Q: How does this 94-residue minibinder sit on its target, a cell surface protein from Ligilactobacillus?

Target: MKKTTSRFVLALSFISFLFYLIPDDSAEASSAPPISDVTILGPGTWDRDGVGEGDSSLWPGYLYMAVQVMGYGQPTAYLDGRIVRRAVSQPYFFNGNIVTGFRDFFHLSNKSGLTPGKHVFKVTYTSDTFPFNETSASYTFDYPLKGGK

Starting design: SLEELYREVANALIARINAPAVPVEDMLKKVEAAFKKSKDPDTAVVAFDTKGDGNEENYKYYLVSLTKDKKGETILVLEQLTKEEYEEKKAELQ

Structure prediction before any mutation:
Amino acid sequence: MKKTTSRFVLALSFISFLFYLIPDDSAEASSAPPISDVTILGPGTWDRDGVGEGDSSLWPGYLYMAVQVMGYGQPTAYLDGRIVRRAVSQPYFFNGNIVTGFRDFFHLSNKSGLTPGKHVFKVTYTSDTFPFNETSASYTFDYPLKGGK
Amino acid sequence: SLEELYREVANALIARINAPAVPVEDMLKKVEAAFKKSKDPDTAVVAFDTKGDGNEENYKYYLVSLTKDKKGETILVLEQLTKEEYEEKKAELQ
């Protein structure tokens, strides 16, 4: 009987934590902007053409697709129907101290590059908060890129 | 200030891990602890228990990098890691 009381108190604390999250999650959702824009900037290397900023030695020789997104959301991206991974995210737009938009960089190739020819990149962002909208964009390009990169 | 910079990191991580209910102060403490452990003052790894239950299968892992743009301003770069990548980076940094 004594240990049963302790287990119930712990369970109630855990349940109270869950209830706290559910109602307050709804209240906090209005402060996290939903996705309002997805713009594909094009393929390149990390800091080619100034699309990404920072030390170019971090990811030398890798090909990325740069995507600019306004709002808070998570992507699913494809290159020629194969899932590709968001390699890095750069907080890029701000309202005061609050980030409002990002430049996301998706791995298009690991070490061997891409097959020559036409490639199609597609990305869908799903908002983290109400109304949980999805926003998609598509970009077709030829490899090798013009300029021989 | 350093606290303001780490607060920007905390806000960015909350935005990227889809955890809007996480109090910024809790994430800030996690970020501060991660940078305190790191041998590199500009790079840290963070593991986030998304369920709060200690089950590492549900953890999200990030590499946080503070670098300089061409004007010398600090910029923040976030990289989501697999568990294996996280452990490798943690060993390098700590």

A: All structures and binding effects here are computed, not measured. On the binder's first helix, Ala15 rests against target Tyr72, while Arg16 hydrogen-bonds to target Gly73 and Gln74, lies against Arg86 and Phe102, and forms a salt bridge with Asp104. The binder's third strand runs alongside target Val88 to Pro91, and binder Glu85 pairs with target Arg85.

Q: I'm tempted to drop the binder mutation L78H. Would that mean missing a better binder?

A: No, drop it; predicted binding declines sharply. Binder Leu78 shares a backbone hydrogen bond with target Ser89, whereas the histidine design has no reliable placement. Histidine has the same backbone groups, so that bond alone doesn't explain the loss.

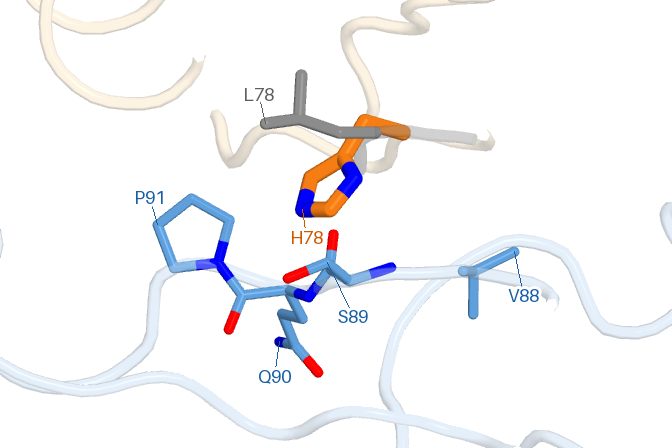
L78H is overlaid on the earlier pose near target Val88 to Pro91, with the old side chain gray, the new one orange and target residues blue. The close-ups each come from a single predicted structure, whose polar contacts are dashed; the text follows the consensus of the predictions, so the two can differ.

Q: Does N18Y outperform the incumbent, the best design so far?

A: No, it is predicted to underperform badly. Asn18, in a binder loop, lies against target Gln74 and Asp128. With tyrosine, no convincing complex emerges, perhaps because the ring is too bulky there.

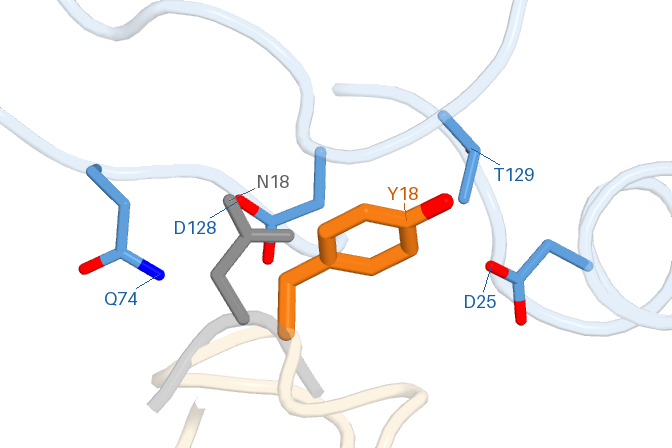
N18Y is overlaid on the earlier pose near target Gln74 and Asp128.

Q: Is R16K better, worse or the same for binding?

A: Much worse, by prediction. Binder Arg16 reaches target Gly73 and Asp104, while the lysine design cannot be placed with confidence. Keeping a positive charge is apparently not enough to preserve the arrangement.

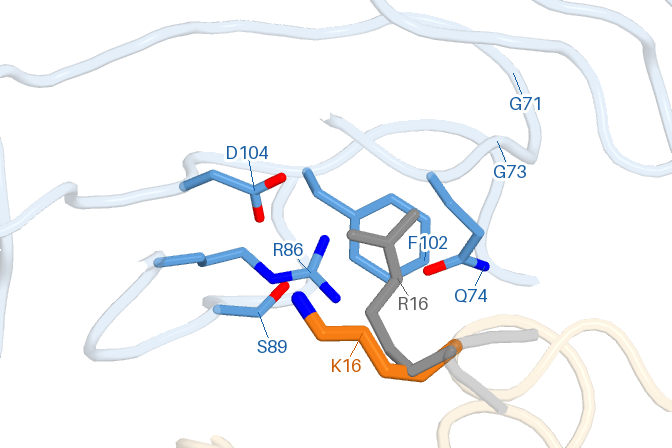
R16K is overlaid on the earlier pose near target Gly73, Arg86 and Asp104.

Q: Would you expect L78W to help the binder engage?

A: No, it should hinder engagement severely. The pose becomes uncertain, and with it the backbone pairing of binder Leu78 and target Ser89. As with histidine, a rigid ring may fit this strand less well than leucine does.

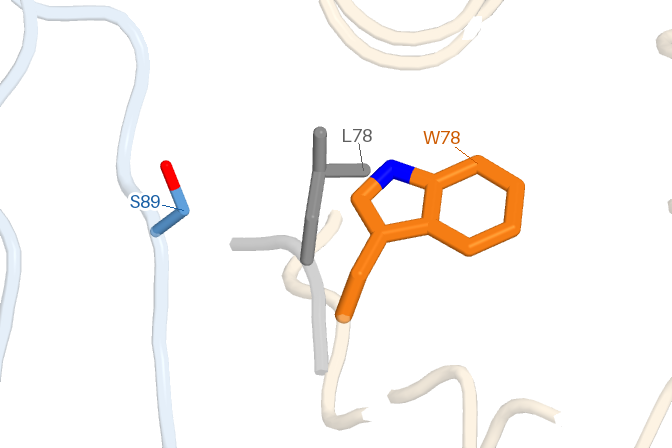
L78W is shown with target Ser89.

Q: Will the target be bound less tightly after V77N?

A: No, more tightly in the prediction, making this the incumbent. Binder Val77 contacts target Trp46 and Val88. Asparagine gives up Trp46, keeps Val88 and hydrogen-bonds to target Gln90, suggesting that an amide suits this polar neighbor. The pose shifts too, bringing binder Ala12 against target Pro91 and binder Ile75 against target Gln90.

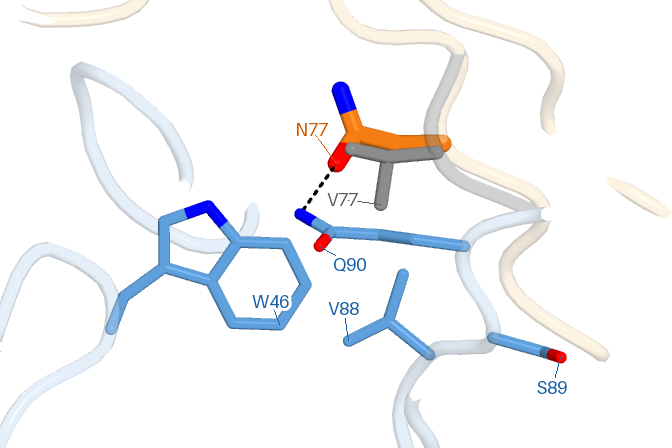
V77N is shown with the old binder overlaid on the new pose, near target Trp46, Val88 and Gln90.

Q: Would dropping R16H mean missing a better binder?

A: No, predicted binding declines. Histidine hydrogen-bonds to target Arg86 and Ser89 but lacks the arginine's links to target Gly73, Gln74, Phe102 and Asp104. The binder moves, setting its Glu8 against target Phe94, and this rearranged fit may be less favorable.

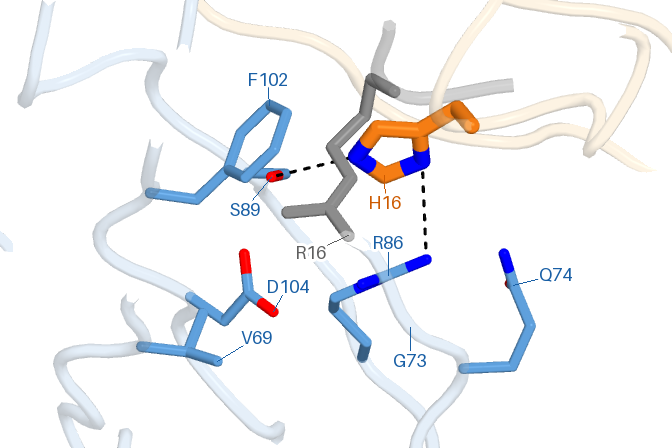
R16H is shown with target Arg86, Ser89 and Asp104.

Q: Does L76F outperform the incumbent?

A: No, it falls far behind in computed binding. Binder Leu76 sits against target Pro91, and phenylalanine leaves no dependable pose. A broad, flat ring may be too large for that spot.

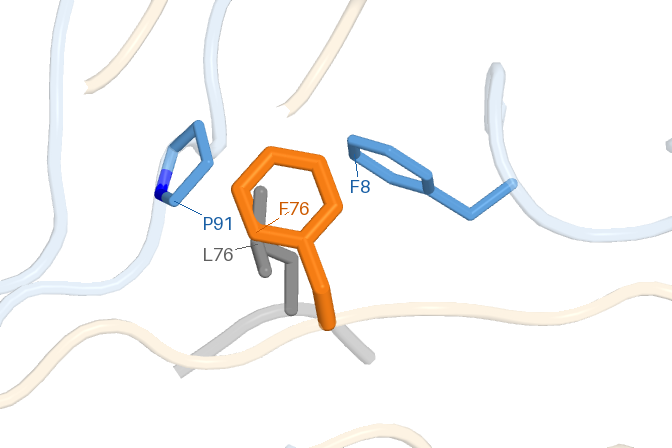
L76F is overlaid on the earlier pose near target Phe8 and Pro91.

Q: Is L76G better, worse or the same?

A: Much worse in predicted binding, again without a trustworthy placement. Glycine removes the side chain that meets target Pro91 and may loosen the binder's strand. Together with phenylalanine, this suggests a need for a medium-sized hydrophobic residue.

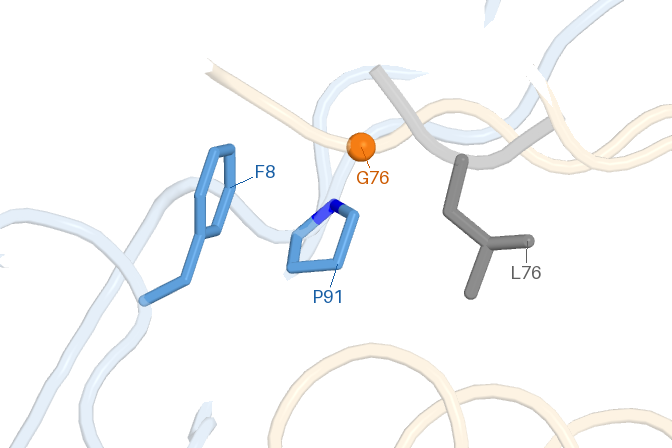
L76G is shown with target Phe8 and Pro91.

Q: Would you expect D69S to help?

A: No, it should hinder engagement greatly. Asp69, on the binder's second strand, only grazes target Glu53, yet serine leaves the binding mode unresolved. So faint a contact doesn't explain the loss.

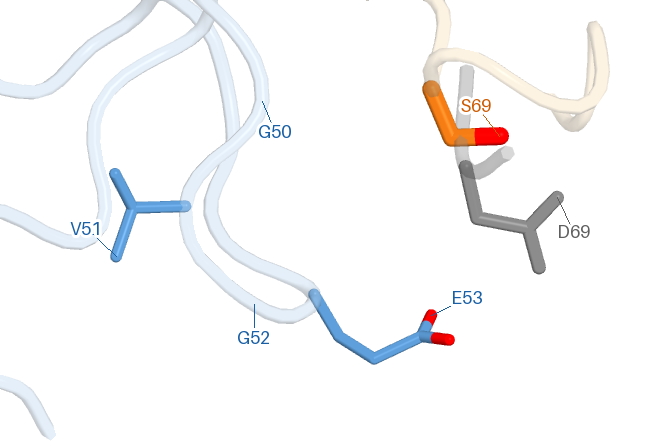
D69S is shown with target Gly50 to Glu53.

Q: Will the target be bound less tightly after D69Y?

A: Yes, far less tightly, as modelled. Tyrosine brushes target Gly50 and Val51 instead of Glu53, the pose shifts, and binder Arg16 loses its backbone hydrogen bond to target Gln74. Since small and large replacements both suffer, aspartate might support the binder's own shape.

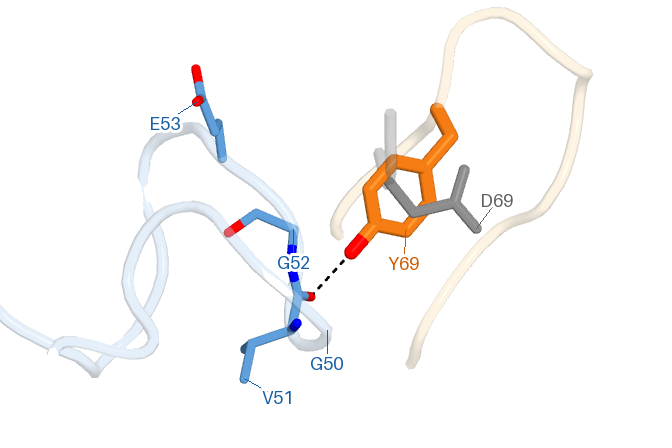
D69Y is shown with target Gly50, Val51 and Glu53.

Q: I'm tempted to drop L76I. Would I miss a better binder?

A: Yes, keep it; it is predicted to bind better and joins V77N in the incumbent. Isoleucine retains leucine's contact with target Pro91. As the pose adjusts, binder Asn11 hydrogen-bonds to the backbone of target Asn97, and binder Ala15 meets target Phe102. Isoleucine matches leucine's size but branches nearer the backbone, which favors strands and may explain the gain.

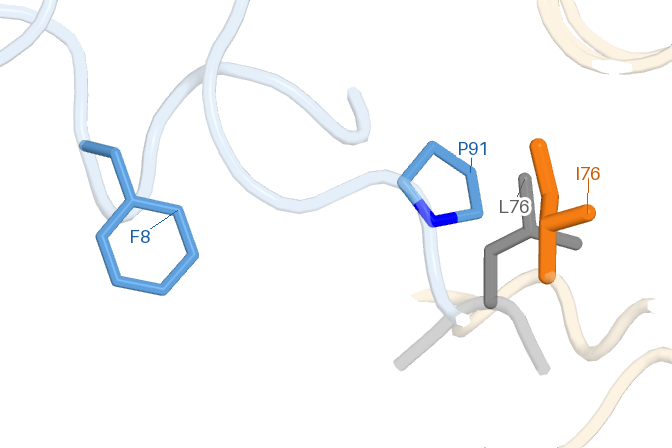
L76I is shown with target Phe8 and Pro91.

Q: Does A12M outperform the incumbent?

A: No, it underperforms by a wide predicted margin. Binder Ala12 nestles against target Pro91, while methionine yields no credible complex. There is probably little room for a longer side chain on this face of the helix.

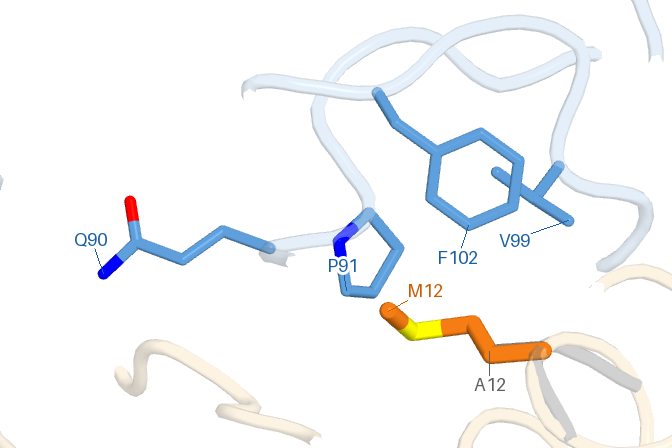
A12M is overlaid on the earlier pose near target Pro91, Val99 and Phe102.

Q: Is K68Q better, worse or the same?

A: About the same in predicted binding, so the incumbent stays. Although the pose shifts, binder Lys68 and its glutamine replacement both just skim target Gly54 and Asp55. The positive charge seems to add little.

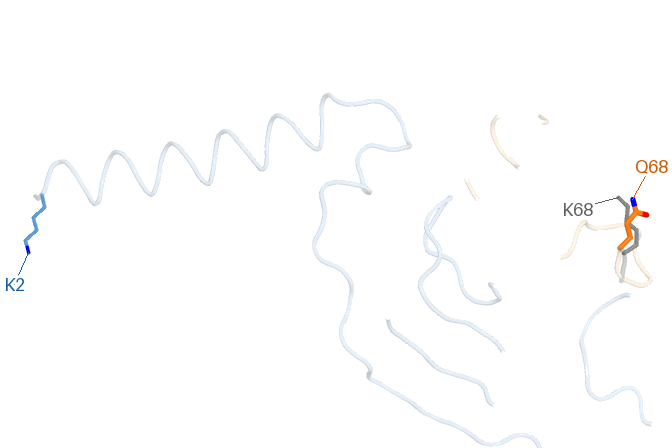
K68Q is shown with target Lys2.

Q: Would you expect E8R to help?

A: Yes, it should help, and it is carried forward with V77N and L76I. Binder Glu8 hardly reaches target Thr5 and Asn97. In a shifted pose, arginine lies against target Phe93 and Asn97 and hydrogen-bonds to the backbone of Gly96. Its greater reach and its ability to donate hydrogen bonds plausibly account for the predicted gain.

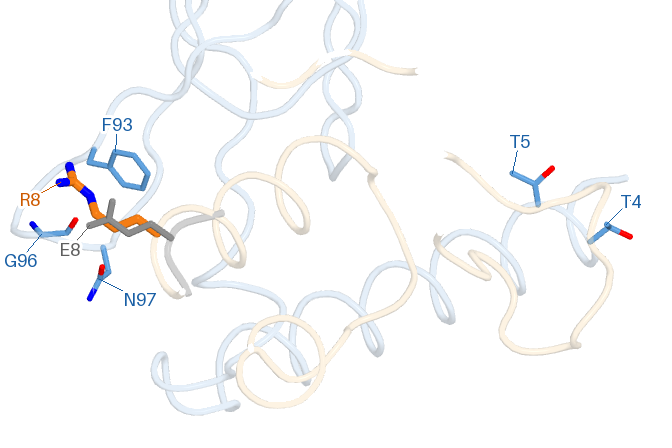
E8R is shown with target Phe93, Gly96 and Asn97.

Q: Will the target be bound less tightly after R16S?

A: No, about equally tightly by prediction, and the incumbent keeps arginine. Serine sheds the hydrogen bonds and the salt bridge to target Asp104, making only glancing contact with target Gln74 and Phe102 as the binder shifts. The contacts don't explain why this is tolerated when lysine and histidine are not, though those mutations sit in designs lacking L76I and E8R.

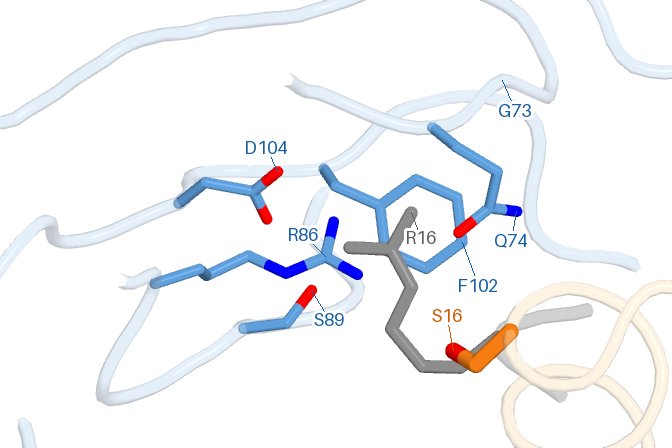
R16S is shown with target Gln74, Phe102 and Asp104.

Q: Would dropping N18G mean missing a better binder?

A: No, it is expected to bind about the same, so it is left out. Binder Asn18 rests on target Asp128, whereas glycine scarcely meets that residue or target Gln74. This position seems to tolerate losing a side chain better than gaining tyrosine's bulk.

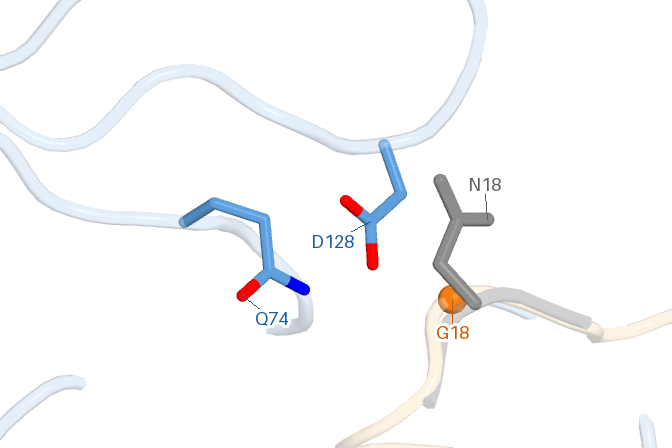
N18G is shown with target Gln74 and Asp128.

Q: Does R8F outperform the incumbent?

A: No, it is predicted to underperform. Phenylalanine still meets target Asn97 but loses the contact with target Phe93 and the hydrogen bond to Gly96. The pose changes, and binder Asn11 also loses its bond to the backbone of target Asn97. This target loop appears to prefer a hydrogen-bond donor to bulk alone.

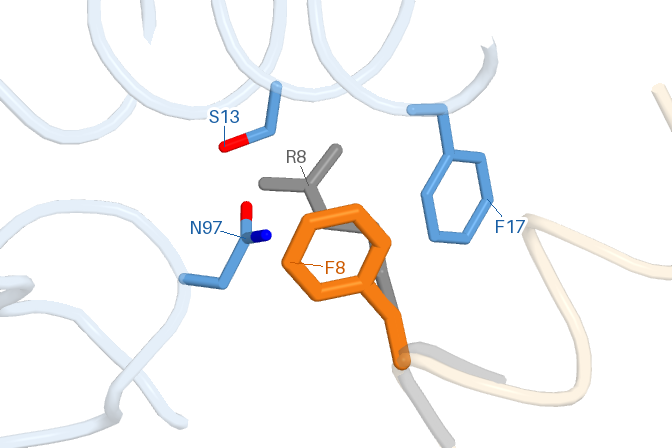
R8F is shown with the old binder overlaid on the new pose, near target Ser13, Phe17 and Asn97.

Q: Is T43V better, worse or the same?

A: About the same in computed binding, leaving the incumbent in place. The pose shifts, but neither threonine nor the similarly shaped valine makes a lasting target contact from this site on the binder's first strand.

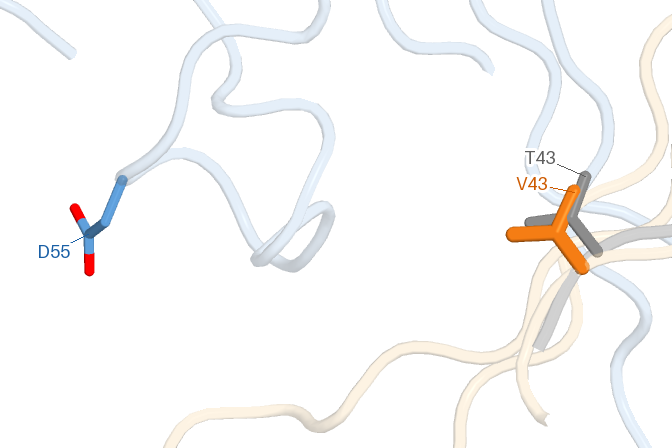
T43V is shown with target Asp55.

Q: Which design is best overall?

A: The one combining V77N, L76I and E8R. It is predicted to bind far better than the start, with a confidently modelled interface.

Final design: SLEELYRRVANALIARINAPAVPVEDMLKKVEAAFKKSKDPDTAVVAFDTKGDGNEENYKYYLVSLTKDKKGETIINLEQLTKEEYEEKKAELQ

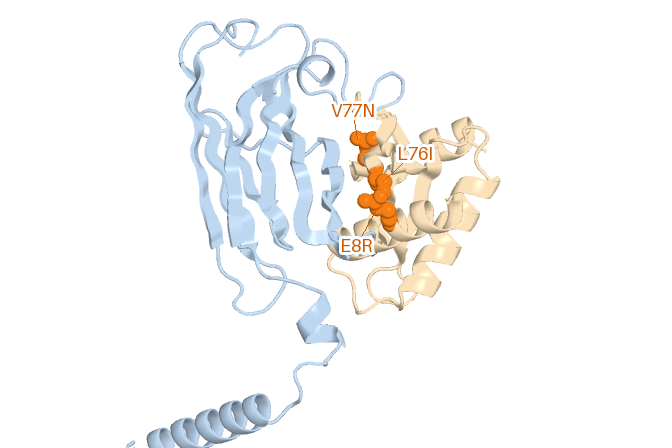
The final complex shows the target in pale blue and the binder in pale orange, with the side chains changed by E8R, L76I and V77N as orange spheres.

Q: What does this target want from a binder?

A: The predictions favor an interface carried by the binder's first helix and third strand. On the helix, they favor a long hydrogen-bond donor, Arg8, for target Phe93, Gly96 and Asn97, and a small Ala12 against target Pro91. Binder Asn11 and Ala15 add contacts nearby. On the strand, they favor a medium-sized, branched Ile76 against target Pro91 and Phe93, a polar Asn77 for target Gln90, and Leu78 where the backbone pairs with target Ser89.

They disfavor rings at binder positions 76 and 78, glycine at 76, methionine at 12, tyrosine at 18, phenylalanine or glutamate at 8, and serine or tyrosine at 69. Binder Arg16 is well connected, yet serine can stand in for it in the best design, while lysine and histidine weaken predicted binding in the earlier designs and are best avoided.